The target is a DNA-binding MarR family transcriptional regulator from Actinomycetes.

Target sequence: MSKESLTNSFLQTLYPLSAHLSARRTLSPGKLGVLRHLEGHGNSTTTELAAILHVSTQGISLAVRELERLGFVARIPDPEDRRRIRIELTDAGREGLAEELAAGHGWMDRALKDRLTEQERRDLEAIVPLLRKLGSESPRG

Starting nanobody, numbered sequentially along the chain: QVQLQESGGGLVQAGGSLRLSCAASGNPDYLRFMGWYRQAPGKEREFVAAIPIGGKTHYADSVKGRFTISRDNAKNTVYLQMNSLKPEDTAVYYCASGPGKYWGQGTQVTVSS

A model of the two together, with the target as the first chain:
């Protein structure tokens, strides 16, 4: 068998794991992206959300409308220009985001317990700082 | 898999009260965030109330002070106590879980003036 590069081996194992986590989510990536941005950076216009998430303004408008129906966001007037509307994360939206992330935690905890030995779990734990370095935020962050 | 069954809807005079129930079963990972939504004729479904497993309740402004959401984790049941009902509360009320993923069949609430 040929020796695989670290990059190829890592990605080929990471993608299936990521797919398992994604299958546990109940909100679309677009909706999750909006909620995470609002939680981390505060209220935003749909134009700002579209730019940051690399999605069309039409796509963001649809996601925001759906989140509003779920009670997770609200429209508020822009304090600098009351003709503009900003999107604000509600308290219910903050809790919905937290519960969505926690559902993926439940699956992972069971998978670690059922599929790994105790030593293998410790080995994985030692790798977490390396994964954090790979995924570090951009300077504009 | 989650299954949700609403009950307790009906016809009531304005100013009256109803208590809705939602019996839930299935994968507990998806029963952590539960809520009530409603859809009036010709309108889109809208948020009414939510209760995460930690118990902090959330309400739409239109129902604050009149509606109370609660849960009984031993029975896997979520309740909506609706007081001081108004004709504009007329709608099909839906129980939901897994932030918008699982929905019940709905129960009709009709408030006559």
């Amino acid at each position: 068998m040929s020796k695989e590069s670290l990059t190829n081996s890592f990605l080929q194992t990471l993608y299936p794991l990521s797919a398992h986590l994604s299958a546990r989510r109940t909100l679309s990536p677009g909706k999750l992206g909006v909620l995470r941005h609002l939680e981390g950076h505060g209220n935003s216009t749909t134009t700002e959300l579209a730019a940051i998430l690399h999605v069309s303004t039409q796509g963001i408008s649809l996601a925001v409308r759906e989140l509003e129906r779920l009670g997770f966001v609200a429209r508020i007037p822009d304090p600098e220009d009351r003709r503009r509307i900003r999107i604000e994360l509600t308290d219910a939206g903050r809790e919905g985001l937290a519960e969505e992330l926690a559902a993926g935690h439940g699956w992972m905890d069971r998978a670690l317990k059922d599929r790994l030995t105790e030593q293998e779990r410790r080995d994985l734990e030692a790798i977490v700082p390396l994964l954090r370095k790979l995924g570090s935020e951009s300077p504009r962050g | 898999q989650v299954q949700l069954q609403e009950s307790g809807g009906g016809l009531v005079q304005a100013g009256g009260s109803l208590r809705l129930s939602c019996a839930a079963s299935g994968n507990p990972d998806y029963l952590r965030f539960m809520g009530w939504y409603r859809q009036a004729p010709g309108k889109e479904r809208e948020f009414v109330a939510a209760i995460p497993i930690g118990g902090k309740t959330h309400y739409a402004d239109s129902v604050k002070g009149r509606f109370t959401i609660s849960r009984d984790n031993a029975k896997n049941t979520v309740y909506l106590q609706m007081n001081s009902l108004k004709p504009e509360d007329t709608a099909v009320y839906y129980c939901a879980s897994g932030p918008g993923k699982y929905w019940g069949q709905g129960t009709q609430v009709t408030v006559s003036s």

Every structure and effect described here comes from computational prediction, not from measurement.

The first mutant makes three swaps in the binder: F33N, H58N and P99Y. F33 in CDR1 rests on target F72, E95, G96 and E99, H58 in CDR2 on target D91, A92 and E95, and P99 in CDR3 on target L27 and F72. Computed binding goes down sharply, and the starting design remains the incumbent. No reliable pose emerges, and the loss cannot be assigned to any one swap.

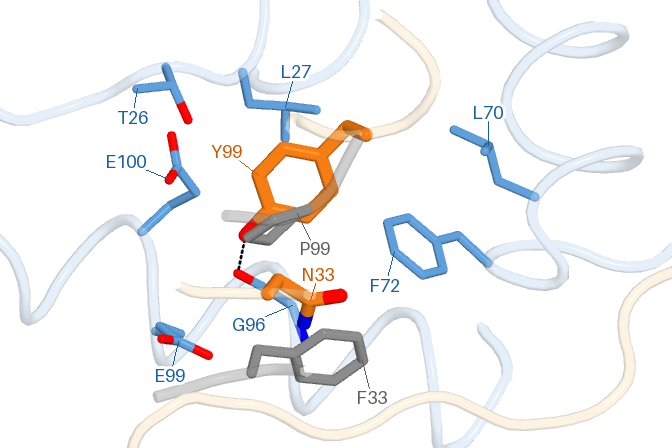
P99Y and F33N near target L27, F72 and E99, with old side chains gray, new ones orange and target residues blue. Only one of the repeated predictions is pictured each time, with dashes for its possible hydrogen bonds; the text follows the consensus of the predictions, so the two can differ.

Y30L replaces a CDR1 tyrosine that touches target T26 and hydrogen-bonds to the backbone of target R24. The swap is predicted to be neutral and is not kept. The leucine lies against target R24, which gains a salt bridge with binder D29, while CDR3 loses contacts with target T26 and L27. These changes may cancel out.

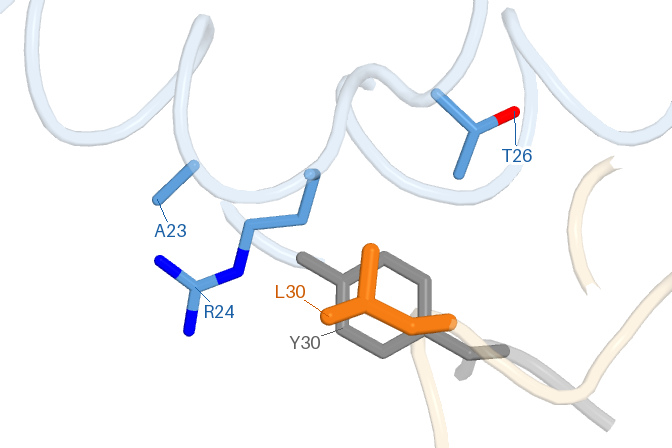
Y30L beside target A23, R24 and T26.

F33V changes only the ring that covers target F72, E95, G96 and E99. This mutant is expected to be a much weaker binder. It cannot be placed on the target with confidence; valine is probably too short to span the surface that phenylalanine covers.

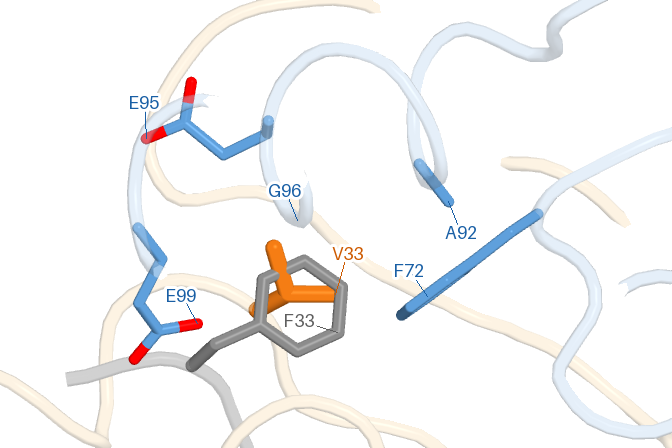
F33V with target F72, E95, G96 and E99.

H58F exchanges the histidine lying on target D91, A92 and E95. Computed binding goes up, and the mutant becomes the incumbent. Phenylalanine touches the same residues, and binder Y30 loses its hydrogen bond to target R24, so the contacts do not explain the gain.

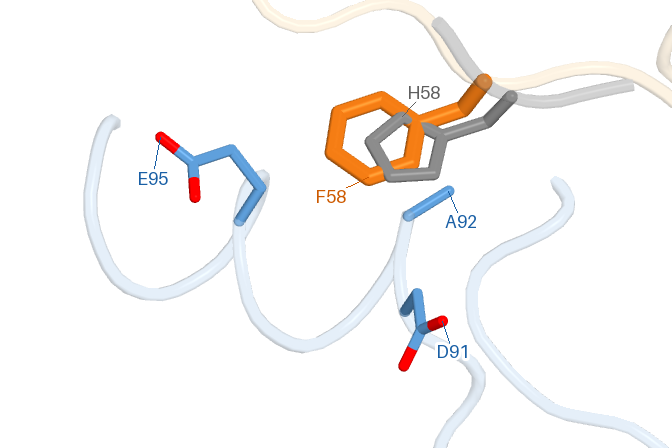
H58F against target D91, A92 and E95.

P99L alters the CDR3 proline that sits against target loop residues L27 and F72. The swap is predicted to be beneficial and joins F58 in the incumbent. Leucine keeps both contacts and extends to G96 and E100 on the target helix. A longer, flexible side chain seems to fill the space between loops and helix better.

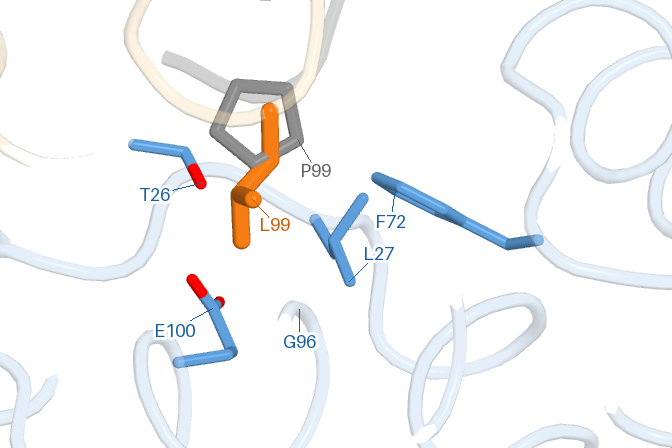
P99L among target L27, F72, G96 and E100.

D29H, P52Y and G100M change one residue in each CDR. Binder D29 forms a salt bridge with target R110, P52 leans on target E95, and G100 grazes target L70. The combination is predicted to be severely damaging. With no dependable pose, the cause is open, though lost charge or added bulk could contribute.

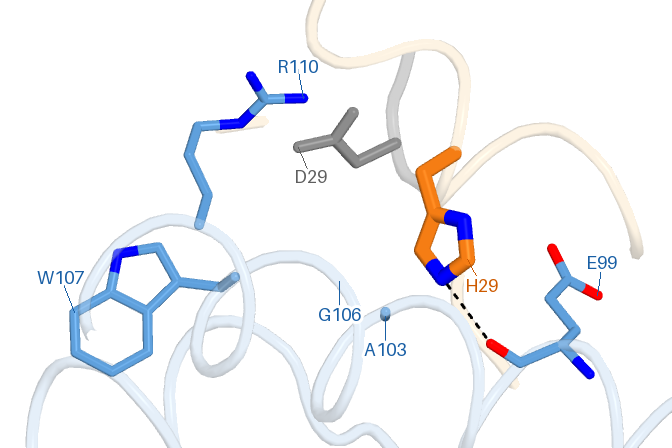
D29H near target A103, W107 and R110.

The next mutant combines D29F, I53T and K56E. Binder D29 pairs with target R110, while I53 and K56 in CDR2 only brush target E99 and E95, respectively. Computed binding drops steeply. The phenylalanine settles on target R24 and A103, and binder E56 puts a negative charge close to target E95. Repulsion and the missing salt bridge are plausible causes, as are backbone hydrogen bonds lost at binder F47 and G98.

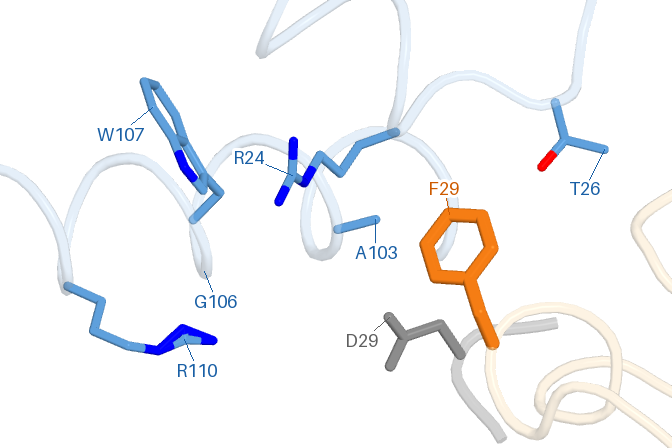
D29F with target R24, A103 and R110.

K56Y, F58V and L99V come together. Binder K56 skims target E95, F58 covers target D91, A92 and E95, and L99 meets target L27, F72, G96 and E100. The set is computed to be unfavorable. The tyrosine makes little contact, binder V58 no longer reaches target E95, and V99 trades target G96 for E99. The shorter valines may fit less closely, but no swap is isolated.

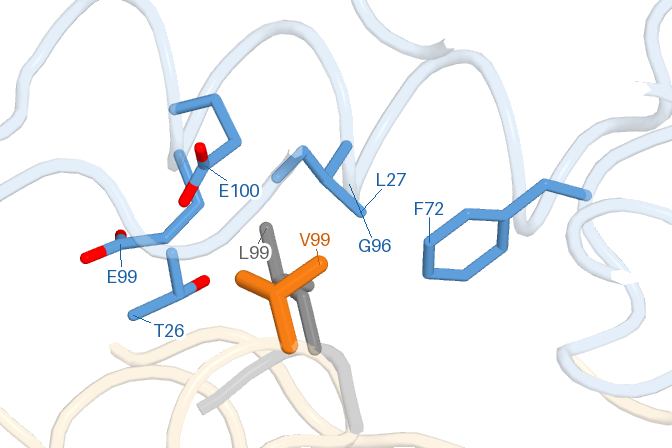
L99V among target L27, F72, E99 and E100.

Y30W, F33S and P52N replace the tyrosine on target T26, the phenylalanine on target F72, E95, G96 and E99, and the proline on target E95. A far weaker binder is expected. Tryptophan stays on target T26, serine hydrogen-bonds to target E99, and asparagine to target E95, but position 33 loses its packing. Together with F33V, this suggests that the ring matters and that new hydrogen bonds do not make up for it.

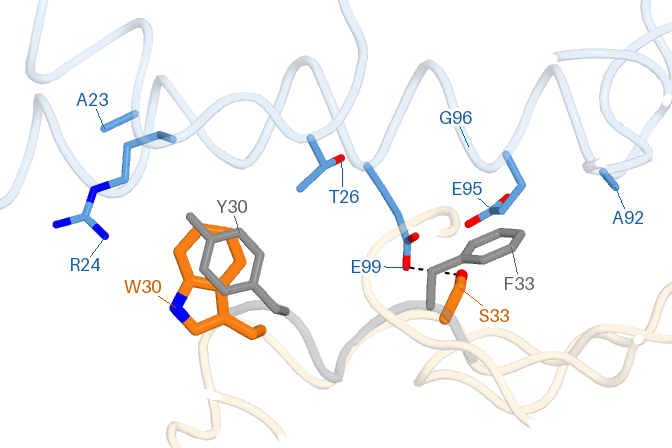
F33S and Y30W near target T26, E95 and E99.

F58L puts an aliphatic side chain in place of the ring on target D91, A92 and E95. The swap is predicted to be tolerated, with no real gain, so the incumbent stands. Leucine touches the same residues, which implies that this position need not be aromatic.

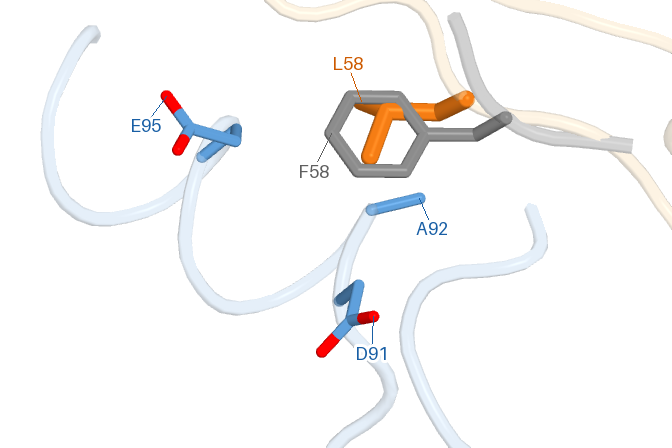
F58L beside target D91, A92 and E95.

L99Y changes the leucine nestled among target L27, F72, G96 and E100. It is computed to be strongly unfavorable. Tyrosine contacts target T26, L27, F72 and E100 and hydrogen-bonds to the backbone of target G96, while binder R32 stops packing against target E99. The contacts alone hardly explain so large a loss; the broad, rigid ring may suit this space poorly.

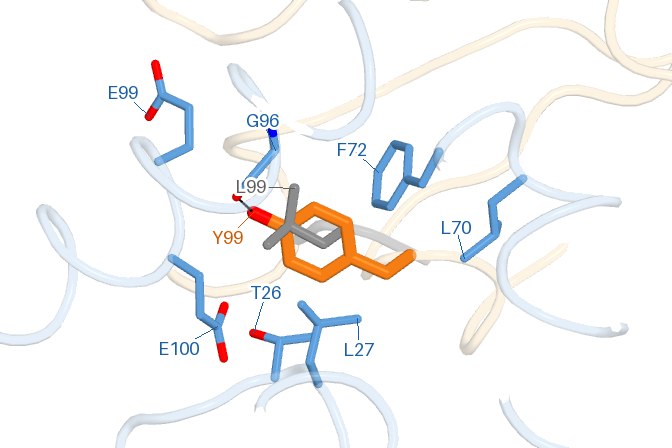
L99Y with target T26, L27, F72, G96 and E100.

Y30D, F33L and L99Y are tried as a group. Binder Y30 touches target T26, while F33 and L99 share target F72 and G96 and reach the neighboring glutamates. Computed binding falls a long way, and no trustworthy pose results. L99Y could account for this by itself, so little can be concluded about the other two swaps.

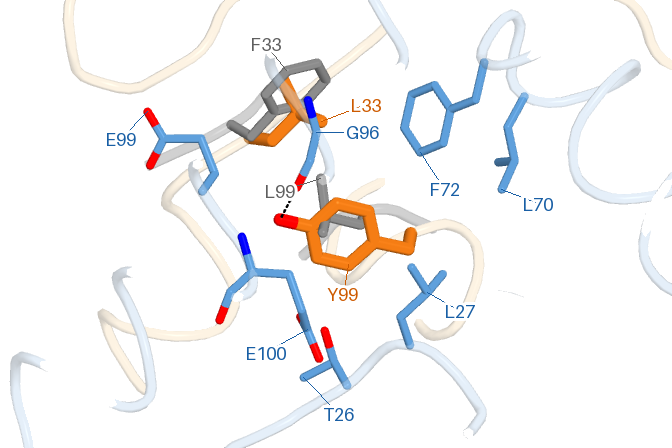
L99Y and F33L near target L27, F72 and G96.

G100N adds a side chain to the CDR3 glycine that just reaches target L70. The swap is predicted to be highly deleterious. Asparagine lies against target L70 and no contact is lost, leaving the result unexplained. One possibility is that the loop needs a backbone shape that glycine adopts more easily.

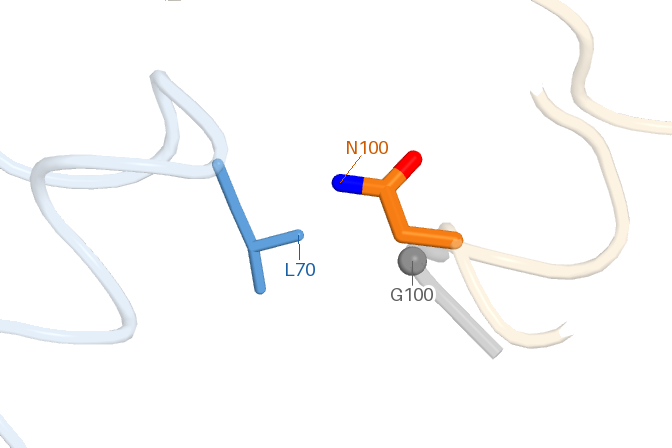
G100N next to target L70.

G98Y replaces another CDR3 glycine, whose backbone hydrogen-bonds to target T26. Computed binding goes down by a wide margin. The tyrosine rests on target T26, but the hydrogen bond is gone, perhaps because the ring keeps the backbone from approaching closely.

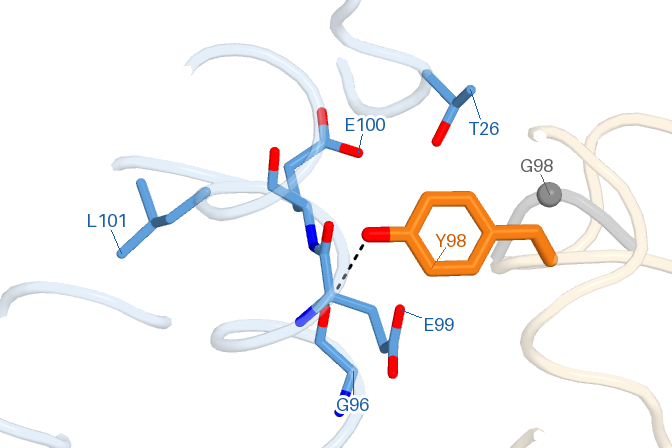
G98Y with target T26, E99 and E100.

F58N puts a small polar residue where the ring meets target D91, A92 and E95. Computed binding is essentially unchanged, and the incumbent stays. Asparagine loses target E95, and binder F47 gives up its hydrogen bond to target R69 while gaining contact with A92. Binder D29 also pairs with target R24. Position 58 appears permissive, so the earlier gain may owe more to removing histidine than to adding phenylalanine.

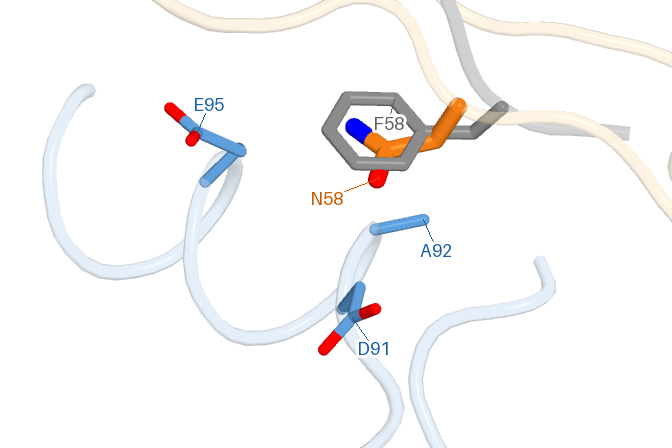
F58N against target D91, A92 and E95.

P52R, F58S and L99K make up the next mutant. Binder P52 touches target E95, F58 covers target D91, A92 and E95, and L99 contacts target L27, F72, G96 and E100. The trio is predicted to be advantageous and becomes the incumbent. Arginine lies along target E95, A98 and E99, forming a salt bridge with E95, and serine retains target D91 and A92. Lysine keeps the packing against target L27, F72 and G96, hydrogen-bonds to T26, and forms salt bridges with E99 and E100. Matching this acidic helix with positive charge probably outweighs the framework contacts lost at target R69 and L70, although no single swap can take the credit.

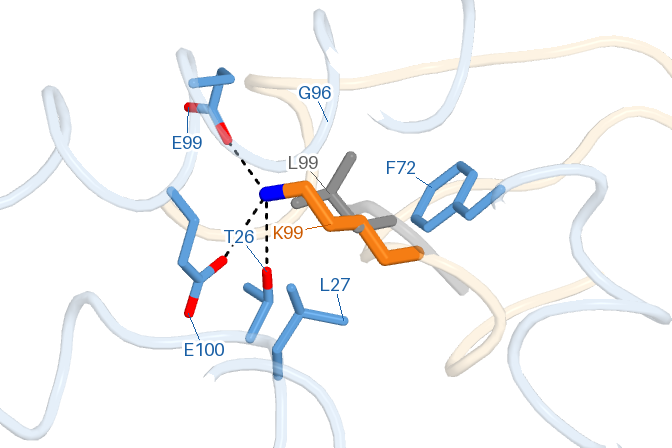
L99K among target T26, L27, F72, E99 and E100.

T57H changes a CDR2 threonine in marginal contact with target E95. The swap is predicted to be neutral and is left out. Histidine hardly reaches the target either, so this position likely contributes little.

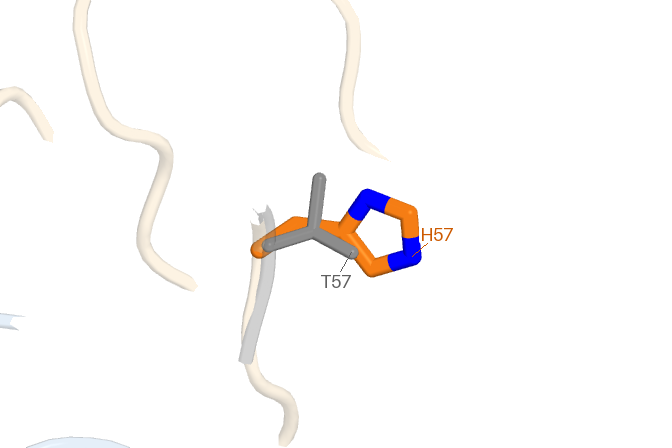
T57H, with no target residue near enough to be drawn.

The best design overall carries P52R, H58S and P99K relative to the start. It is expected to be a much stronger binder than the starting nanobody, and its interface is predicted with confidence.

Final sequence: QVQLQESGGGLVQAGGSLRLSCAASGNPDYLRFMGWYRQAPGKEREFVAAIRIGGKTSYADSVKGRFTISRDNAKNTVYLQMNSLKPEDTAVYYCASGKGKYWGQGTQVTVSS

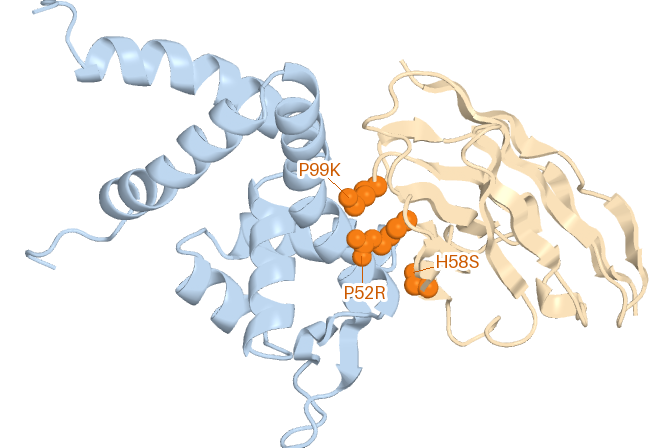
The whole final complex, with the target pale blue, the binder pale orange and side chains that differ from the start as orange spheres.

The predictions favor a binder that covers target L27, F72 and G96 while offering positive charge to the acidic helix running through D91, E95, E99 and E100. In the best model, binder R32 pairs with target E99, R52 and K56 with target E95, K64 with target D91, and K99 with target E99 and E100. Binder D29 supplies the opposite charge for target R24, and framework residues Y37 and F47 rest on target L70 and G71.

On the binder, the favored choices are phenylalanine at 33 and a flexible, nonaromatic side chain at 99: leucine, or lysine in the company of R52 and S58. Glycine is preferred at both 98 and 100. There is more freedom at 58, which accepts phenylalanine, leucine or asparagine about equally, and the single swaps at 30 and 57 change little. The predictions argue against shrinking F33, placing tyrosine at 99 or adding side chains to the flanking glycines, and, less certainly, against removing the charge at 29 or bringing an acidic residue near target E95.